The starting design is a nanobody that meets its target, a PTS EIIB type-4 domain-containing protein from Eubacteriales, with all three CDR loops, at a patch where helices give way to loops. No measured data enter here: every structure and outcome is a prediction.

Target: MSIIHVRIDDRLVHGQVAMIWTNVLSATRIMVVDDEASKSDIKKMSLKLATPNGVSLSVLTIEAASKRIHEGVYEGQRVLLVIKSPENLLRLIKYGVDITEANLGNLTAKDGLHHFSNTIIMNDEQVNVCKQLRKLDVKLTMQVLPTDDASEVII

Starting nanobody: QVQLVESGGGLVQAGGSLKVSCAASGRTRRVFLTAWFRQAPGKEREFVSGINVDDNIKYADSVKGRFTISRDNTKNTVSLQMDSLKPEDTAVYYCAAVRGFGRSIDDASNYQYWGQGTQVTVSS

Backbone model:
Amino acid sequence: MSIIHVRIDDRLVHGQVAMIWTNVLSATRIMVVDDEASKSDIKKMSLKLATPNGVSLSVLTIEAASKRIHEGVYEGQRVLLVIKSPENLLRLIKYGVDITEANLGNLTAKDGLHHFSNTIIMNDEQVNVCKQLRKLDVKLTMQVLPTDDASEVII
Amino acid sequence: QVQLVESGGGLVQAGGSLKVSCAASGRTRRVFLTAWFRQAPGKEREFVSGINVDDNIKYADSVKGRFTISRDNTKNTVSLQMDSLKPEDTAVYYCAAVRGFGRSIDDASNYQYWGQGTQVTVSS
């Protein structure tokens, strides 16, 4: 399997956190799976500027990402998959991508009442989607740095 | 590992009705798309109808208005109600499933799991 890590981050690819994760994972590609970003030249340029040198960037719709993964386009690569929300992860899984674990990297819902960590604050809708992901046997973790122990999300 | 078992086939006179059912067992949690295909003697397998977990449904043009697909999540079954049957509906009916949707529902090559089939015979 070419996807070595799945990160949920409402900022998608962001500064030093992206560099740290790609370096420790030895990722060769960041795959951003986001329908809106894939259609915006400005957002794609911003994501490219945030991507470390020597790492390839793909910005794909959920459907296109599913197709490329199924076709084995990235076989032999080390892919860090980045997606903005638990809902979009659930949609990607429904397209047939075999994801069994995801790290909640950053979620700061404006009206979030559920505080799981300093960087993971969710509203009721997001908690419900995470419950659905757990029912599909997706292990959800919180891990700030790759060298830290991962904490499992209790919901 | 998903196993599919069809039931409900048989002999019926033209104009009659028959219901075929597909029971899924094994690791079915991520089976998001289920479809019926059929194959008449000497012909290629053809799409009949498919349904996903969001209740998006597709029918082949030849069965629209006569066939109704449905699913029952509590029994892990997908059923095809076939009304106004015609002799040309005579075929082996196969249940097929795949882990995912967003692919062409009517393309048999997209389906990972197949049942053994159930014979439907429509006499004049």

Residues are numbered sequentially along each chain, without an antibody scheme. The nanobody's CDR1 reaches the target's Ile93, Asp98 and Lys135 to Asp137, and all three CDRs converge on the target's Lys94. Each round modifies the best design so far and is compared with it. Substitutions are always in the nanobody, and only improvements carry forward.

## Round 1: Two arginines

Problem: Arg29 hydrogen-bonds to the backbone of the target's Lys135 and forms a salt bridge with Asp137, while Arg103 grazes the target's His70 and Tyr95. What does R29W+R103Y do?

Solution: The variant is a poorer predicted binder, with no reliable placement. Lost charge or added aromatic bulk at either site could be responsible.

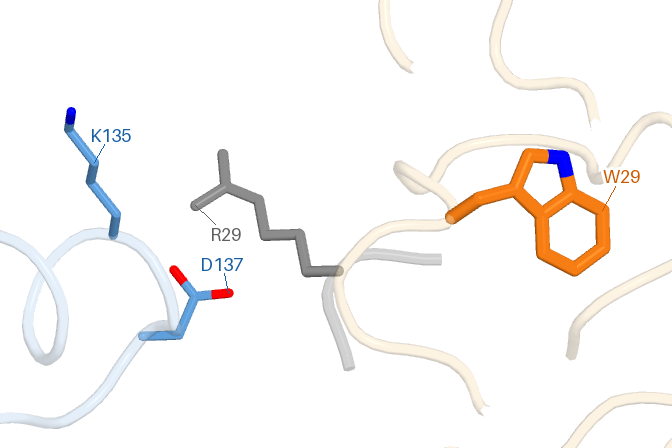
R29W, overlaid on the earlier pose near Lys135 and Asp137, with the old side chain gray, the new one orange and target residues blue. Dashes in these pictures mark polar contacts in a single prediction; a bond that most other predictions lack is treated as absent in the text.

## Round 2: Position 99

Problem: In CDR3, Arg99 forms a salt bridge with the target's Asp98. How does R99N fare?

Solution: It is predicted to bind more tightly and is kept. Asn99 only brushes the target's Ile93 and Gly96. The bridge may be dispensable because the nanobody's Arg30 also pairs with Asp98.

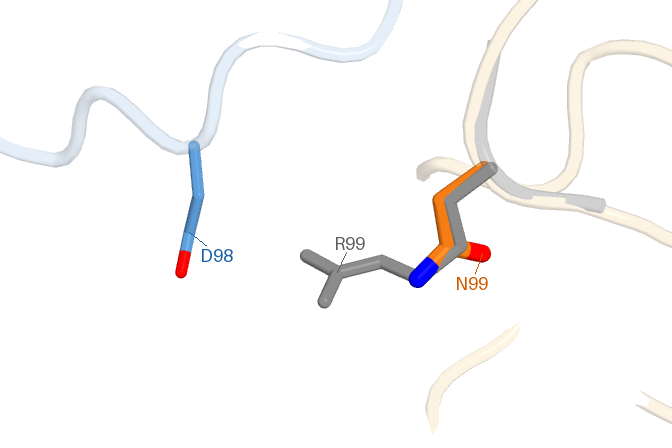
R99N beside the target's Asp98.

## Round 3: Along CDR3

Problem: Gly100 skims the target's Lys94, Tyr95 and Gly96, and Arg103 now rests against its Lys67. What follows from G100S+R103H?

Solution: Predicted binding is much weaker, and the pose becomes uncertain. Serine may crowd a close approach, though this pair cannot assign blame.

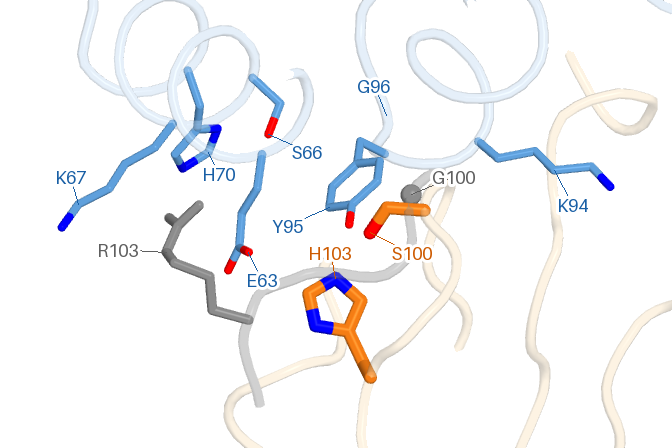
G100S+R103H, with target residues including Lys67, His70 and Lys94 to Gly96.

## Round 4: Around the lysine

Problem: Asp54 forms a salt bridge with the target's Lys94. Phe101 lies against that lysine and shares a backbone hydrogen bond with it. What about D54G+F101Y?

Solution: This is a far poorer predicted binder that finds no dependable pose. Glycine cannot balance the lysine's charge, and tyrosine's hydroxyl may also fit badly.

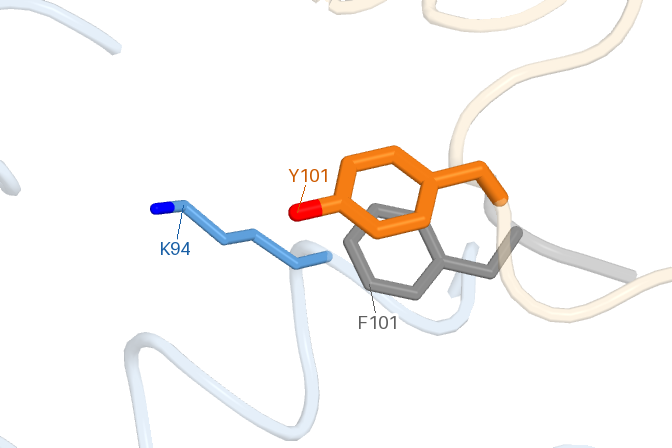
F101Y next to the target's Lys94.

## Round 5: Positions 55 and 98

Problem: The nanobody's Asp55 and Val98 make no lasting target contact. Does D55G+V98A matter?

Solution: The pair is predicted to bind more tightly, and both substitutions stay. Neither new residue engages the target, so contacts do not explain the gain.

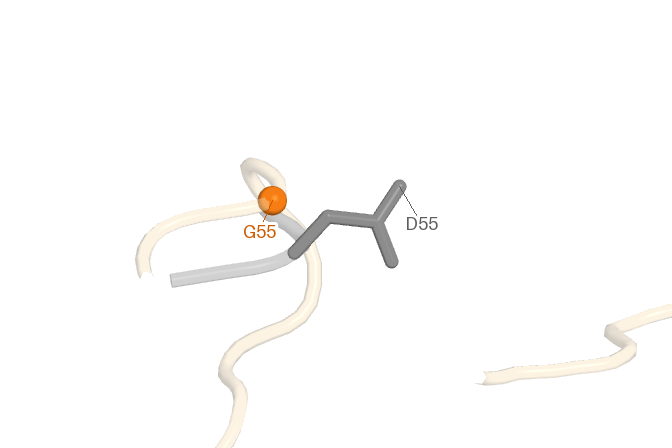
D55G, with no target residue close enough to draw.

## Round 6: Position 30

Problem: Arg30 leans on the target's Ile93, pairs with Asp98 and hydrogen-bonds to the backbones of Ile99 and Leu136. What is the effect of R30I?

Solution: It is predicted to bind far more weakly, without a trustworthy pose. Isoleucine offers neither charge nor side-chain hydrogen bonds, which likely leaves this polar site unsatisfied.

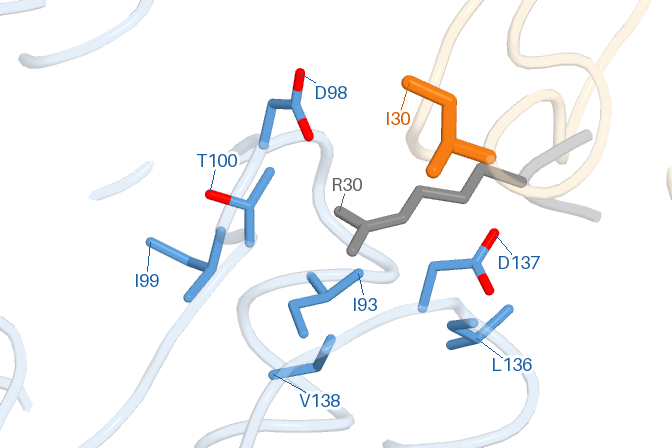
R30I among target residues including Ile93, Asp98, Ile99 and Leu136.

## Round 7: Position 100

Problem: Gly100 lightly contacts the target's Lys94 to Gly96. What happens with G100Y alone?

Solution: The result is a much poorer predicted binder whose placement is unresolved. There may be no room for a side chain, or the loop may need glycine's unusual backbone angles.

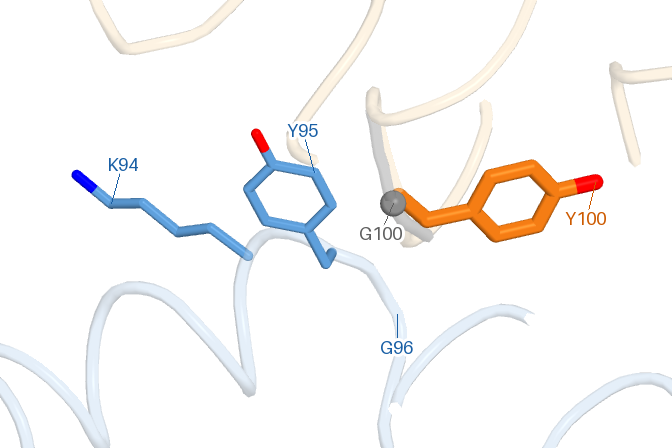
G100Y by the target's Lys94, Tyr95 and Gly96.

## Round 8: Threonine and proline

Problem: Arg29 now only hydrogen-bonds to the backbone of the target's Lys135, and Ser104 has no stable contact. How does R29T+S104P compare?

Solution: It is a better predicted binder, and both substitutions carry forward. Thr29 grazes the target's Lys135 and Leu136, while Pro104 stays clear. Proline might stiffen CDR3, but either change could account for the gain.

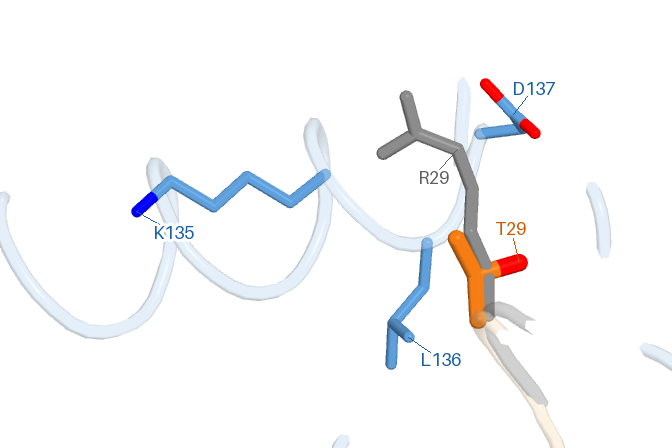
R29T near the target's Lys135, Leu136 and Asp137.

## Round 9: Positions 31 and 99

Problem: Val31 has no steady partner, and Asn99 brushes the target's Ile93, Lys94 and Gly96. What does V31I+N99R bring?

Solution: Predicted binding is about the same. Ile31 makes no lasting contact. Arg99 regains its bridge to the target's Asp98 while Arg103 loses a contact with the target's His70, possibly an even trade.

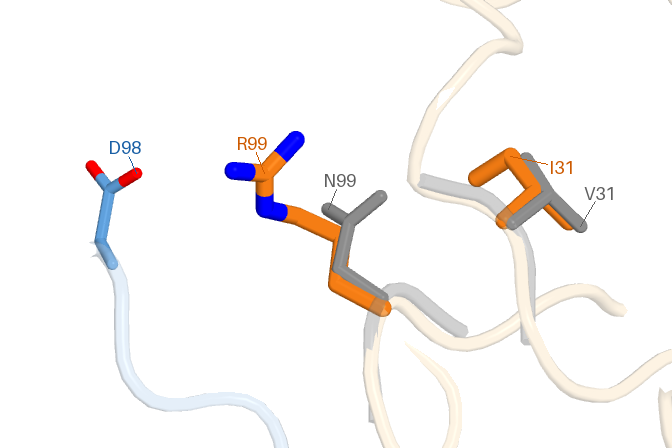
V31I+N99R, with the target's Asp98.

## Round 10: Position 31 alone

Problem: Val31 sits in CDR1 without holding the target. What does V31I do by itself?

Solution: Predicted binding is essentially unchanged, and Ile31 gains no partner. This suggests that Arg99 was also roughly neutral in the previous round.

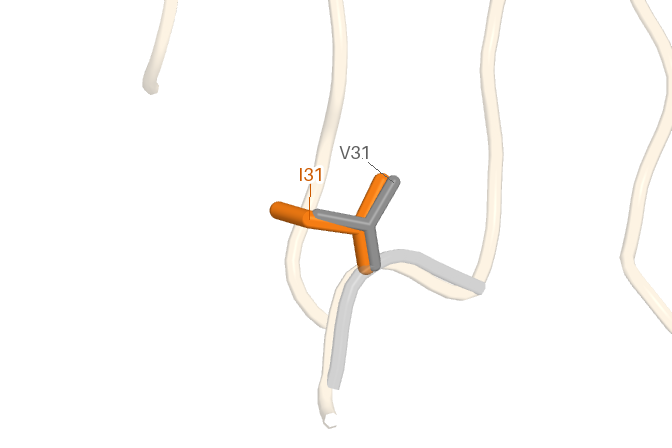
V31I, with no target residue within drawing range.

## Round 11: Position 105

Problem: Ile105 in CDR3 makes no persistent target contact. Does I105M change anything?

Solution: The variant is predicted to bind about equally well. Met105 also stays off the target, and an added contact between Arg30 and the target's Leu136 brings no evident benefit.

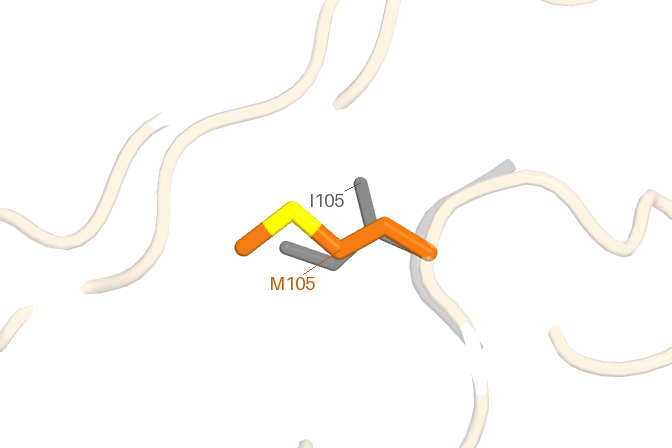
I105M, with no target residue nearby to draw.

## Round 12: Position 101

Problem: Phe101 now covers the target's Lys94 and Tyr95, keeping its backbone bond to Lys94. How does F101I fare?

Solution: It is predicted to bind more weakly. Ile101 retains both Lys94 interactions but loses Tyr95, and the nanobody's Val53 slips off Lys94. A flat ring probably spans this surface better than a short, branched chain.

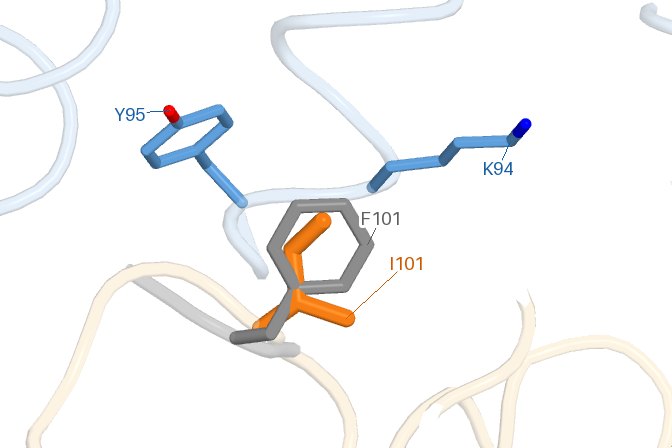
F101I against the target's Lys94 and Tyr95.

## Round 13: Position 103

Problem: Arg103 now lies against the target's His70 and hydrogen-bonds to it. What comes of R103H alone?

Solution: The variant is a better predicted binder and is kept. His103 loses the hydrogen bond but still nestles against His70, perhaps because a compact ring settles more easily than flexible arginine. This points to G100S as the trouble in round 3, although the background differed.

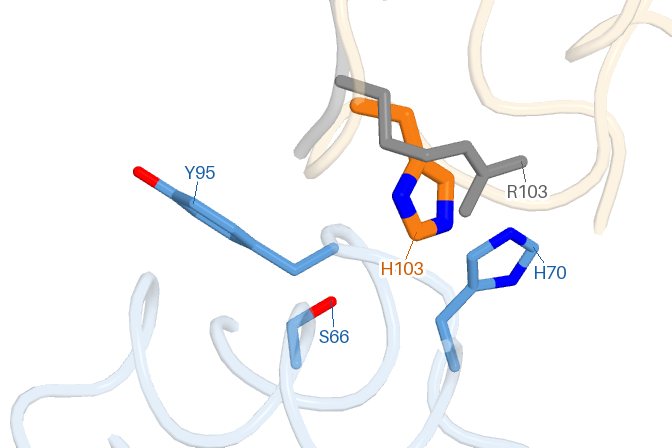
R103H near the target's Ser66, His70 and Tyr95.

## Round 14: Positions 54 and 100

Problem: Asp54 pairs with the target's Lys94, and Gly100 skims Lys94 to Gly96. What about D54W+G100T?

Solution: Predicted binding is far weaker, with no credible pose. The pair removes a salt bridge and adds bulk at two sites, and either could be costly.

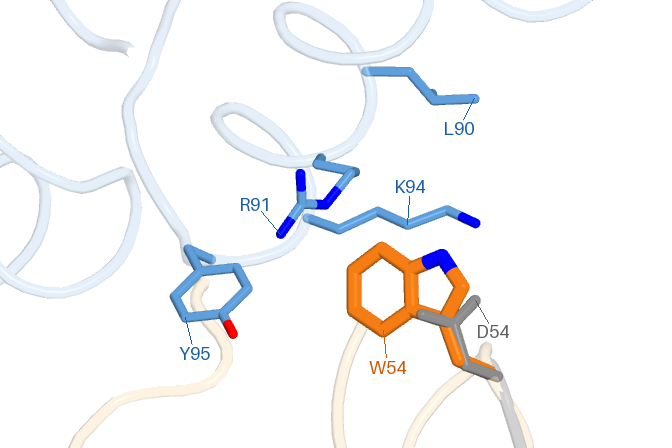
D54W, overlaid on the earlier pose beside the target's Leu90, Arg91, Lys94 and Tyr95.

## Round 15: Two tyrosines

Problem: Thr29 grazes the target's Lys135 and Leu136, and Gly102 shares a backbone hydrogen bond with its Tyr95. What does T29Y+G102Y do?

Solution: It makes a much poorer predicted binder. Tyr29 contacts the target's Leu136 and Asp137, and Tyr102 its Arg91, Lys94 and Tyr95. However, the backbone bond goes, Val53 and Asp54 lose Lys94, and Phe101 loses Tyr95. The rings seem to gain contacts by displacing more useful ones.

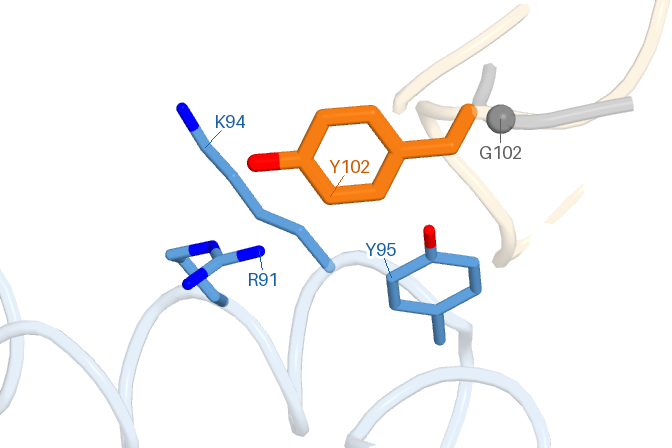
G102Y by the target's Arg91, Lys94 and Tyr95, with the old binder overlaid on the new pose.

## Round 16: Positions 30 and 53

Problem: Arg30 links the target's Ile93, Asp98, Ile99 and Leu136, while Val53 rests on its Lys94. How does R30F+V53T compare?

Solution: It is predicted to bind much more weakly and cannot be placed reliably. Losing arginine's polar bonds is the likely cause, as in round 6, though threonine may contribute.

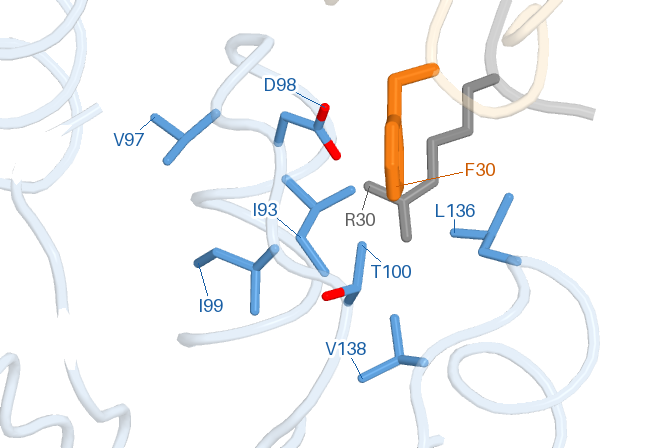
R30F among target residues including Ile93, Asp98, Ile99 and Leu136.

## Round 17: Position 32

Problem: Phe32 sits against the target's Ile93, Lys94 and Leu136. What does F32Y change?

Solution: One added hydroxyl yields a far poorer predicted binder with an uncertain pose. This largely greasy spot probably lacks room or a partner for it.

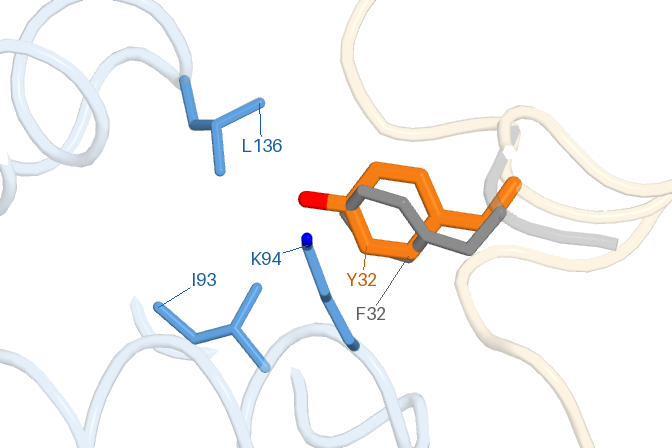
F32Y with the target's Ile93, Lys94 and Leu136.

## What the target wants

The best design overall comes from round 13 and carries R29T+D55G+V98A+R99N+R103H+S104P. It is a far better predicted binder than the start, with a confidently modelled interface.

Final nanobody: QVQLVESGGGLVQAGGSLKVSCAASGRTTRVFLTAWFRQAPGKEREFVSGINVDGNIKYADSVKGRFTISRDNTKNTVSLQMDSLKPEDTAVYYCAAANGFGHPIDDASNYQYWGQGTQVTVSS

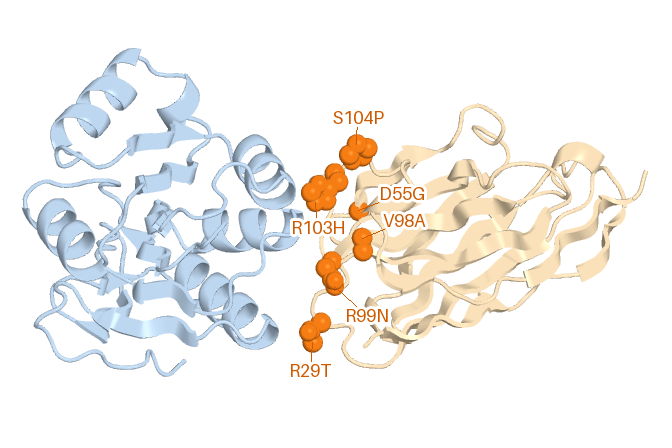
The final complex, with the target pale blue, the nanobody pale orange and side chains that differ from the start as orange spheres.

The predictions favor a nanobody with Arg30 bonding to the target's Asp98 and nearby backbone, and Phe32 against the target's Ile93 and Leu136. The target's Lys94 is held by hydrophobic Val53, acidic Asp54 and aromatic Phe101, although positions 53 and 54 were only changed in pairs. In CDR3, the favored arrangement has glycines at 100 and 102, backbone bonds from 101 and 102 to the target's Lys94 and Tyr95, and His103 against its His70.

The predictions argue against hydrophobic replacements at 30, a hydroxyl at 32, trading the ring at 101 for isoleucine and adding a side chain at 100. Salt bridges from 29 and 99 appear dispensable, and extra contacts seem a poor bargain when they disturb the hold on the target's Lys94.